Fitting a nanobody to a bacterial DUF192 domain-containing protein

A protein surface that mixes leucines, a tryptophan, charged side chains and exposed backbone poses several chemical problems at once. Nonpolar groups favor burial, whereas polar groups that give up water need replacement partners at the right distance and angle. The target here, a bacterial DUF192 domain-containing protein, presented such a surface to a nanobody. All structures and binding outcomes below were computed rather than measured.

Target sequence: MLFPGCRSIHTIGMRYPIDLVFLDGMGSVVGLRSGLQPFRLALCRKATAVLELACGEVERLGLRPGDQLLWQQQ

Starting nanobody: QVQLQESGGGLVQPGGSLRLSCAASGRTSSTNGAGWFRQAPGKGREFVASINSGGDNTDYTDSVKGRFTISRDNAKNTMYLQMNNLKPEDTATYYCARPLYNINLRRPTYAEHWGQGTQVTVSS

Computed backbone of the complex, before any changes:
């Protein structure tokens, strides 16, 4: 799930861990969280969007800071 | 689940054109991106082109920019790769792929589903 205009996510009310991808305005990865447990808060000050993934997807996809994950509109 | 089937490959002379198709069947969704990869003998799968779910955003590897055009027809669940001005270095097995998410499919690890591949050979 992609959340535009977002730099923080809380997991209050969740029953399972998630992975998070923090993105800048260019669609590049500026932060990653693997296995964020329920009842937590994650923040990335450089982010302007957050992509929520199932737990384990950051590792499976091989995501790293600097990766271009979204398209650039010309 | 999702099955992908490529078609349109073949043998062509340098400077020629081919149009690849990738038909999706099974439980399909037009909400995700898609893309093409290719694999030459002795090499890994290389990114060629990607397209978003709506078809209005595209990306290309540098070596094919201006020669290849990716497009999609979501009503037919089909993605296309128009390949013009083909060169011997374009010789490869071409694979279509879909990611689990609507992301730019720039890496093979982003793909969830793969086609079986279609051979493109550019030789005089």
């Amino acid at each position: 799930m992609l959340f535009p205009g977002c730099r923080s996510i809380h997991t209050i009310g969740m029953r399972y861990p998630i992975d998070l991808v923090f993105l800048d305005g260019m669609g590049s990865v500026v932060g990653l969280r693997s296995g964020l447990q329920p009842f937590r808060l994650a923040l990335c000050r450089k982010a302007t969007a957050v992509l929520e993934l199932a737990c384990g997807e950051v590792e499976r996809l091989g995501l790293r800071p600097g990766d271009q994950l979204l398209w650039q509109q010309q | 689940q999702v099955q992908l089937q490529e078609s349109g490959g073949g043998l062509v002379q340098p400077g020629g054109s081919l149009r690849l198709s990738c038909a999706a069947s099974g439980r399909t969704s037009s909400t995700n991106g898609a893309g093409w990869f290719r694999q030459a003998p002795g090499k890994g799968r290389e990114f060629v082109a990607s397209i978003n779910s709506g078809g209005d955003n595209t990306d290309y590897t540098d070596s094919v920019k201006g020669r290849f055009t990716i497009s999609r027809d979501n009503a037919k669940n089909t993605m296309y790769l128009q390949m013009n001005n083909l060169k011997p270095e374009d010789t490869a097995t071409y694979y279509c792929a879909r990611p689990l998410y609507n992301i730019n499919l720039r890496r093979p690890t982003y793909a969830e589903h793969w086609g079986q591949g279609t051979q493109v050979t550019v030789s005089s």

Numbering runs sequentially along each chain, not by an antibody scheme, and residues belong to the binder unless labelled as the target's. In the starting model, N52 and N57 of the CDR2 loop rested against target W71. In CDR3, Y101, I103, T109 and Y110 covered target leucines, N104 paired with the backbone of target L69, and R107 formed a salt bridge with target D67. Each variant was made from, and compared with, the reference: the best design so far, initially the starting nanobody.

1. On this prediction, D56G would leave binding about the same. Neither the aspartate nor the glycine at this CDR2 position kept a lasting contact with the target, which probably explains why removing a charge mattered so little. The swap was not kept.

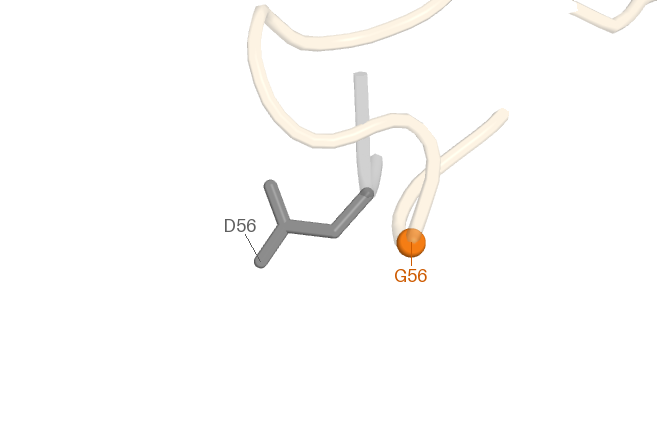
D56G, with no target residue near enough to draw; close-ups show the old side chain in gray, the new one in orange and target residues in blue. Dashes in these pictures mark polar contacts in a single prediction; the description keeps to bonds found in a majority of the models.

2. E112D was flagged as possibly neutral for predicted affinity. The swap shortened an acidic CDR3 side chain by one carbon while preserving its charge, and neither version steadily engaged the target. The starting design remained the reference.

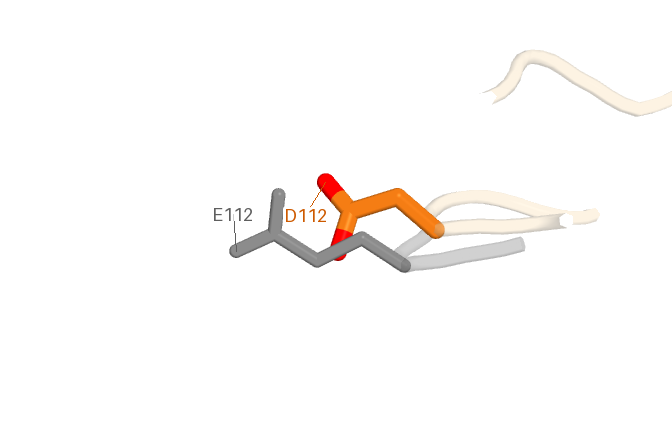
E112D, with no target residue close enough to be shown.

3. The change was P99F + N104L + Y110L, and the predicted hold on the target was far looser. P99 had made no regular contact, but N104 had paired with target L69 and touched target L70 and W71, while Y110 had covered target L61, L63 and L69. The variant could not be placed reliably, so no single swap could be blamed, and all were dropped.

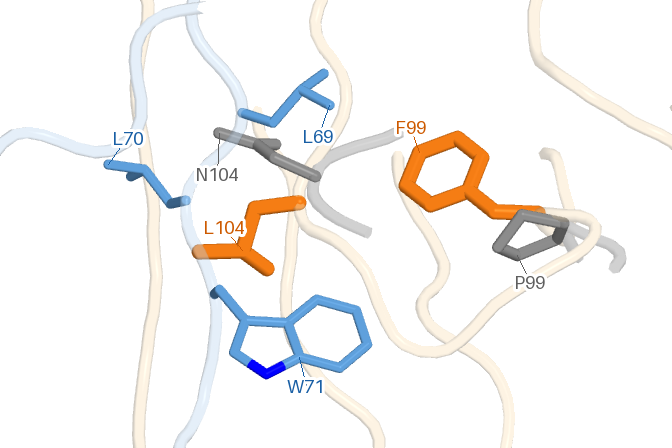
N104L and P99F, shown with target L69, L70 and W71.

4. By the model's estimate, Y101P would make binding stronger. The tyrosine had lain against target L53, E57 and L61 and hydrogen-bonded to that glutamate, whereas proline had no persistent contact. Elsewhere, D59 now met target W71 and N102 met target L2, while N104 left target L70 and R107 lost its hydrogen bond to the backbone of target G62. Proline restricts backbone rotation, so it may have favored a CDR3 shape that fitted better overall. This variant became the reference.

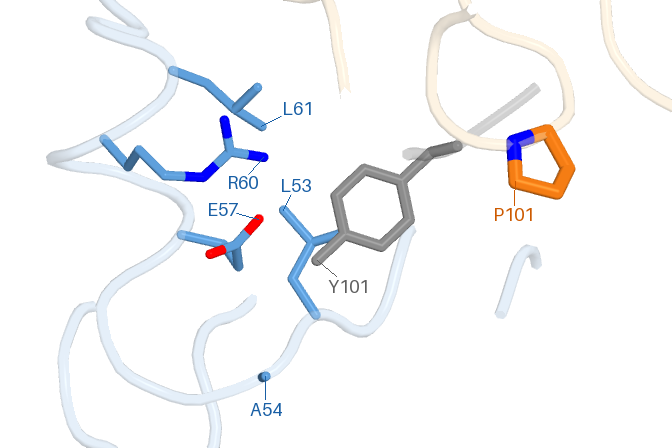
Y101P, shown with target L53, E57, R60 and L61.

5. Y110L was flagged for a possible large loss of predicted affinity. Tyrosine had spanned target L61, L63 and L69, but leucine reached only the last of these. N102 also lost target L2, although R107 regained its bond to target G62. Leucine suits a greasy patch chemically, but it probably lacked the ring's reach and flat face. Y110 stayed.

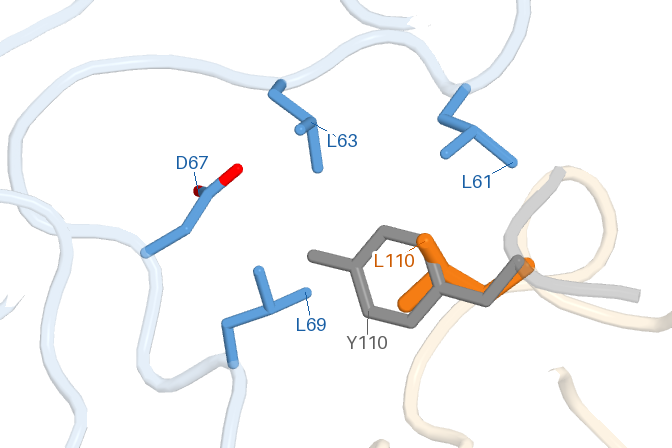
Y110L beside target L61, L63, D67 and L69.

6. With N104S, the modelled hold on the target was looser. Serine preserved both the backbone hydrogen bond with target L69 and the packing against target W71, so the contacts did not explain the loss. The side chain apparently mattered even where the hydrogen bond came from the main chain. The reference was unchanged.

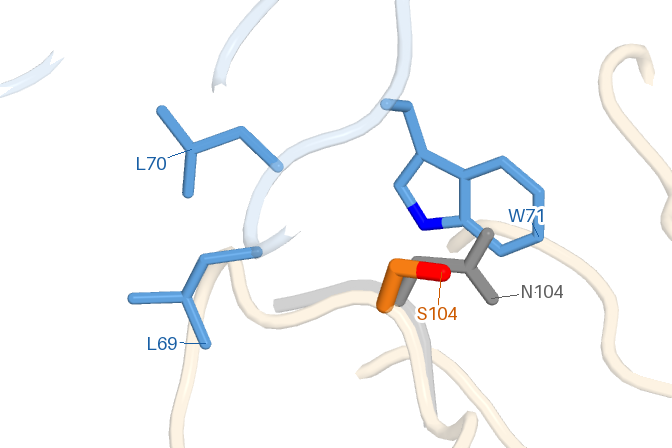
N104S beside target L69, L70 and W71.

7. On this prediction, S50G + N52Y + A111R would make binding much weaker. S50 and N52 had both leaned on target W71, and A111 had only grazed target R60. No dependable pose emerged. Reshaping the tryptophan's surroundings or bringing two arginines together could each have hurt, but the effects were inseparable, and the variant was set aside.

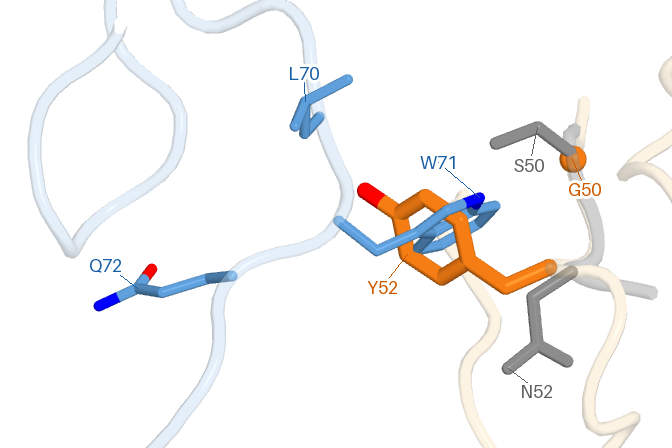
N52Y and S50G, overlaid on the earlier design's pose, with target L70, W71 and Q72.

8. The prediction flagged R107Y for a possible large affinity loss. Arginine had formed a salt bridge with target D67, and the uncharged tyrosine found no steady partner. Because this swap came alone, it suggested that the charge pair was an important part of the interface. R107 was retained.

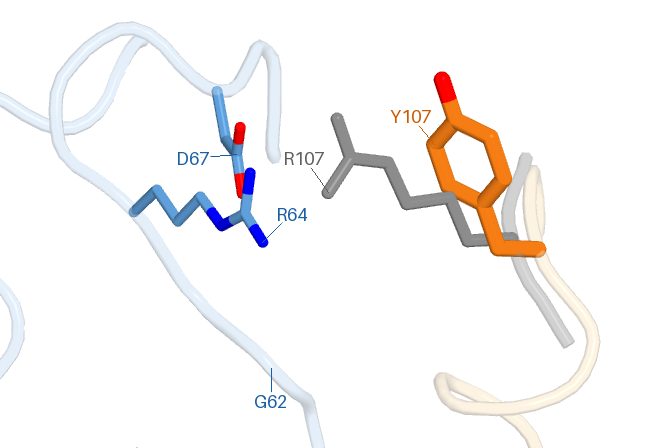
R107Y near target G62, R64 and D67.

9. The change was N57S + I103T + R107A, and the computed hold was far looser. In the reference, N57 had touched target W71, I103 had rested on target L69, and R107 had paired with target D67. The variant's position on the target was uncertain. Losing the arginine's charge was a plausible cause, given variant 8, though the other swaps may have contributed. None was kept.

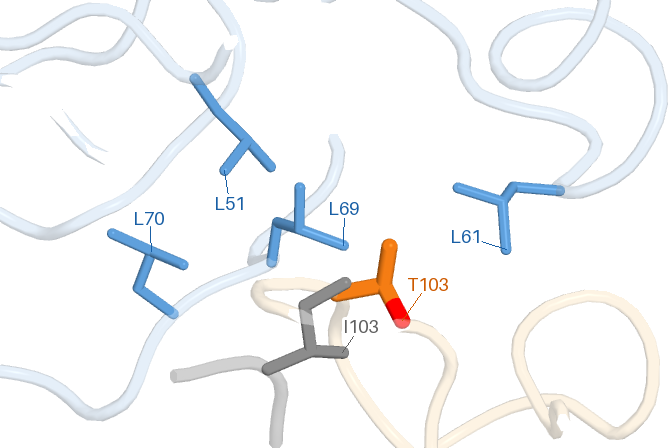
I103T, overlaid on the earlier design's pose, with target L51, L61, L69 and L70.

10. As modelled, N52L would make binding weaker. Leucine sat against target W71 as asparagine had, and R107 recovered its hydrogen bond to target G62, so the contacts offered no clear reason. A greasier neighbor for an aromatic ring was not automatically a better one, and N52 stayed.

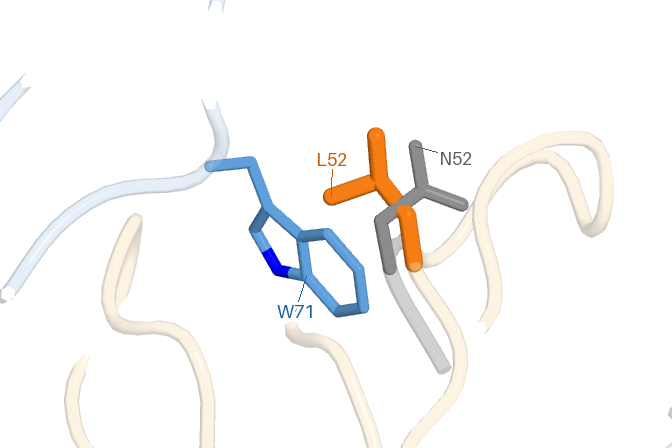
N52L beside target W71.

11. N52I drew a flag for a possible large drop in predicted affinity. Isoleucine also maintained contact with target W71, and R107 again bonded to target G62, but N102 parted from target L2. Together with variant 10, this suggested that asparagine's flat, polar amide suited the position better than a branched hydrocarbon. The reference stood.

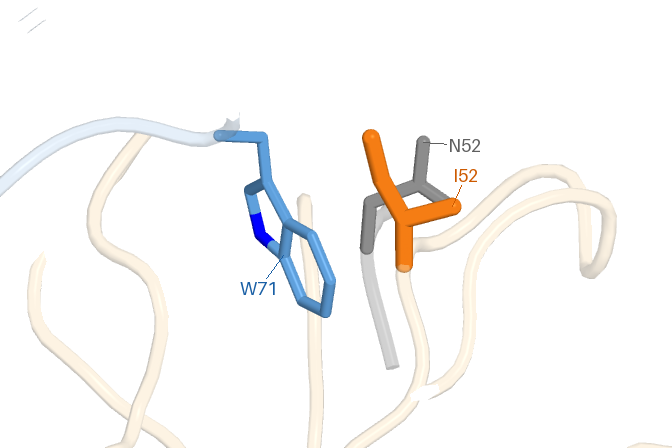
N52I beside target W71.

12. With D59I + N102P + I103M, the predicted grip was far looser. The original residues had contacted target W71, L2 and L69, respectively, and the variant gave no trustworthy pose. A second consecutive proline, lacking a backbone NH, might have distorted CDR3, but it was never tested alone. The swaps were discarded.

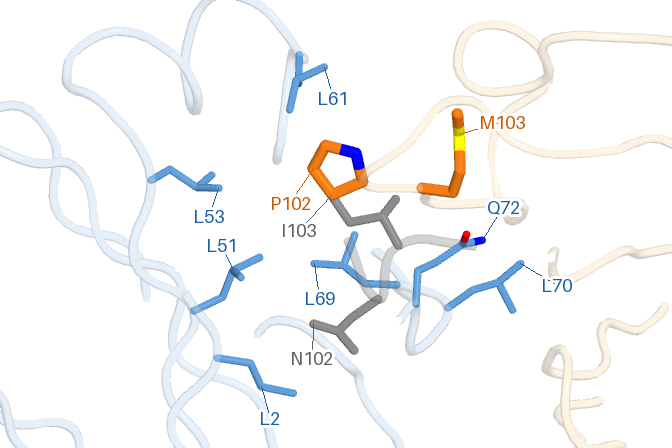
I103M and N102P, with target residues including L2, L51, L53 and L69.

13. On this prediction, L100K + N104Q + E112D would make binding stronger. L100 had only brushed target L53, E57 and L61, whereas lysine lay against target L53 and formed a salt bridge with target E57. D112 paired with target R60, where E112 had lacked a steady partner. Each also approached a like charge, K100 near target R60 and D112 near target E57. Q104 preserved the backbone bond to target L69 and the contact with target W71, and N102 gained a backbone pairing with that tryptophan. Complementary charges plausibly helped, but no swap could take sole credit, and E112D alone had made little difference in the starting design. All three entered the new reference.

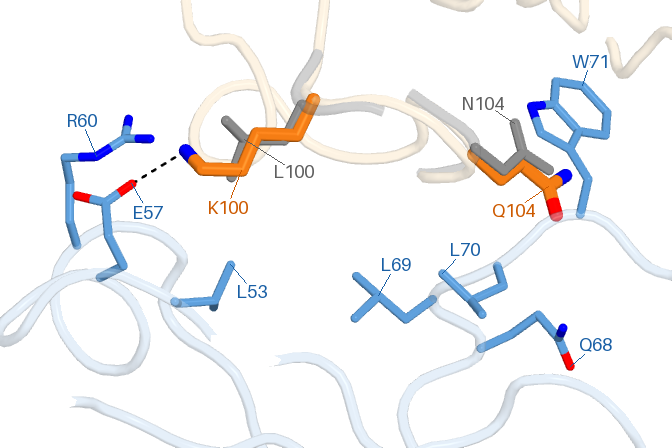
N104Q and L100K, with target residues including L53, E57, R60, L69 and W71.

14. T58S was flagged as possibly making no difference to predicted affinity. Threonine and serine both merely skimmed target W71, so the lost methyl group probably did little. R107 regained its bond to target G62 without evident benefit, and the swap was not adopted.

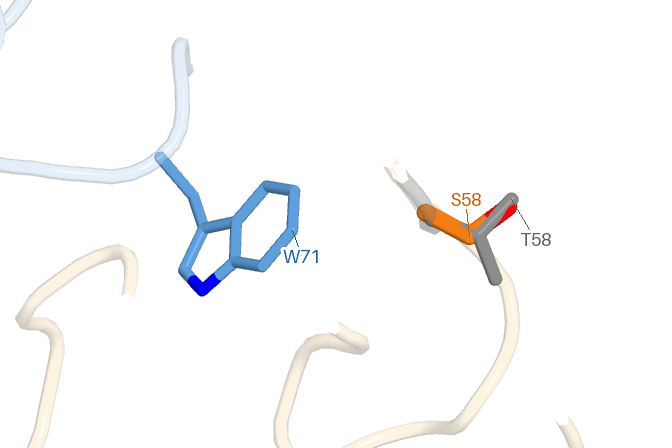
T58S near target W71.

15. The change was T109P + Y110T + A111L, and the expected hold was far looser. T109 had touched target L61 and hydrogen-bonded to its backbone, Y110 had covered the target's leucine patch, and the backbone of A111 had bonded to target R60. No reliable placement was found. Loss of the aromatic ring echoed variant 5, although its share of the damage was unknown. The reference was retained.

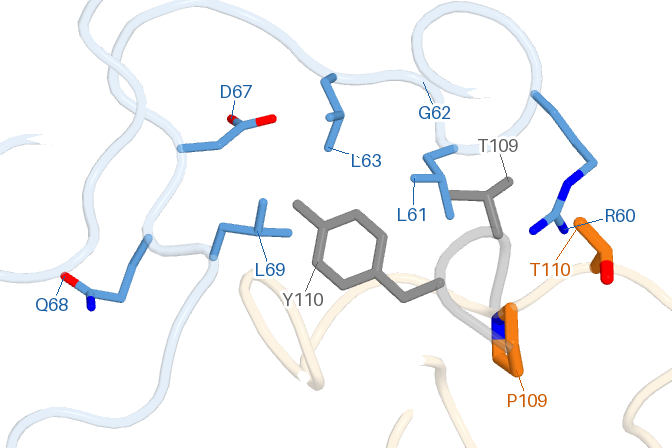
Y110T and T109P, overlaid on the earlier design's pose, with target residues including R60, L61, L63 and L69.

16. By this calculation, N52S + Q104L + T109V would make binding much weaker. The replaced residues had engaged target W71, L69 and L61, and the new contacts could not be established. Valine resembles threonine in shape but has no hydroxyl to offer the backbone of target L61, which was one possible cause among several. Nothing was carried forward.

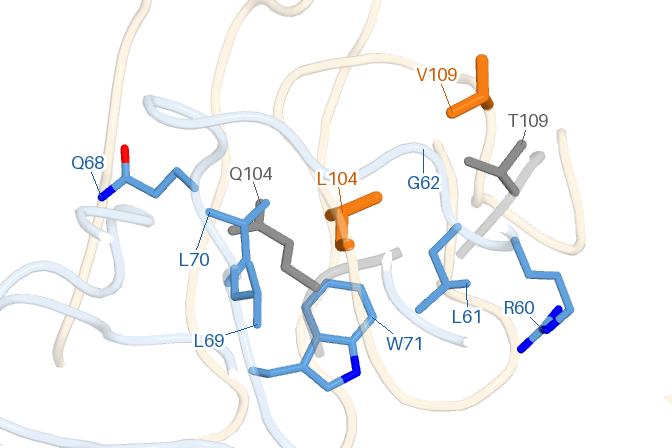
Q104L and T109V, with target residues including L61, L69 and W71.

17. N52S + N57D + Y110W was flagged for a possible large loss of computed affinity. S52 and D57 still met target W71. W110 kept the tyrosine's leucine contacts, reached target D67 and Q68, and hydrogen-bonded to the backbone of target L61. I103 gained target L51, and Q104 bonded to the backbones of target Q68 and L70, but N102 lost its pairing with target W71. That loss, or the cost of partly burying an aspartate, may have outweighed the added contacts, though the cause remained unclear. The reference stood.

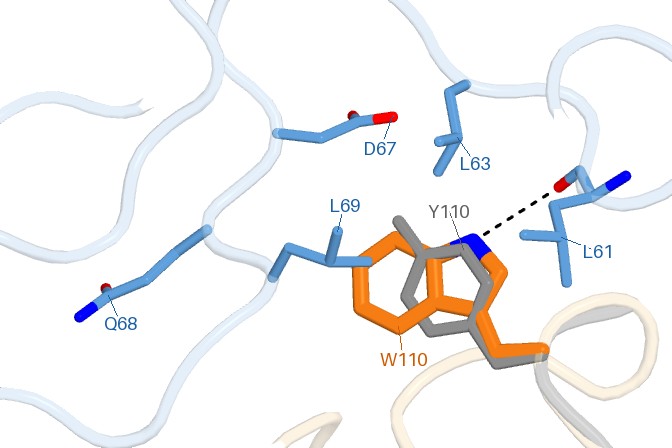
Y110W beside target L61, L63, D67, Q68 and L69.

18. With I103R, the predicted hold on the target was far looser. Isoleucine had nestled against target L69, and the arginine variant had no convincing pose. Placing a long, charged side chain among leucines probably cost it water without supplying a suitable partner. I103 was kept.

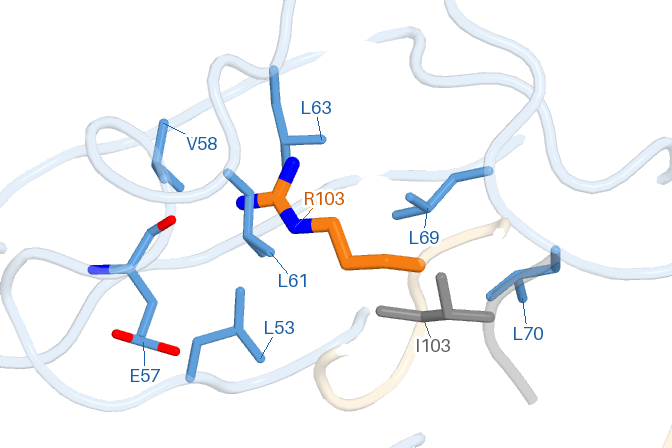
I103R, overlaid on the earlier design's pose, with target residues including L53, L61, L63 and L69.

The best design was variant 13, which carried L100K + Y101P + N104Q + E112D. It was predicted to bind far better than the starting nanobody, although its modelled interface was only moderately certain.

Final nanobody: QVQLQESGGGLVQPGGSLRLSCAASGRTSSTNGAGWFRQAPGKGREFVASINSGGDNTDYTDSVKGRFTISRDNAKNTMYLQMNNLKPEDTATYYCARPKPNIQLRRPTYADHWGQGTQVTVSS

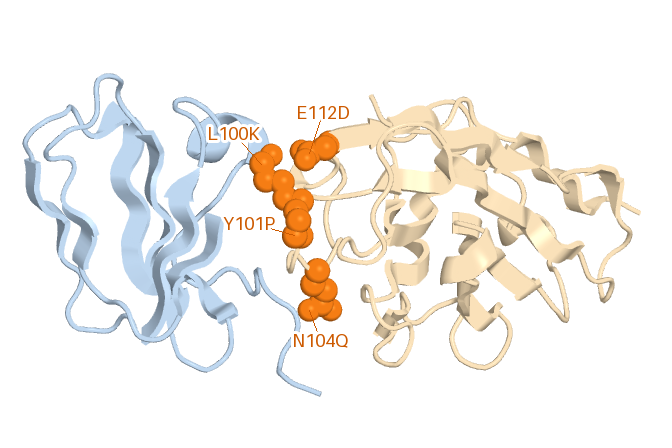
The whole final complex, with the target in pale blue, the binder in pale orange and side chains that differ from the start as orange spheres.

Against this target, the predictions favored a CDR3 that covered the leucine patch with closely fitting side chains: tyrosine at 110 across target L61, L63 and L69, and nonpolar isoleucine at 103. They also favored arginine at 107 opposite target D67. Single swaps supported each of these choices. The case for lysine at 100 and aspartate at 112, facing target E57 and R60, and for glutamine at 104 rested on a combined change.

The favored loop also had proline at 101, backbone pairing from N102 and Q104 to target W71 and L69, and a threonine at 109 bonded to the backbone of target L61. In CDR2, compact polar residues at 50, 52, 57 and 59 surrounded target W71, with the clearest evidence for asparagine at 52. The predictions argued against leucine or isoleucine at 52, arginine at 103, serine at 104, leucine at 110 and loss of the positive charge at 107, and against treating extra contacts alone as a sign of better fit.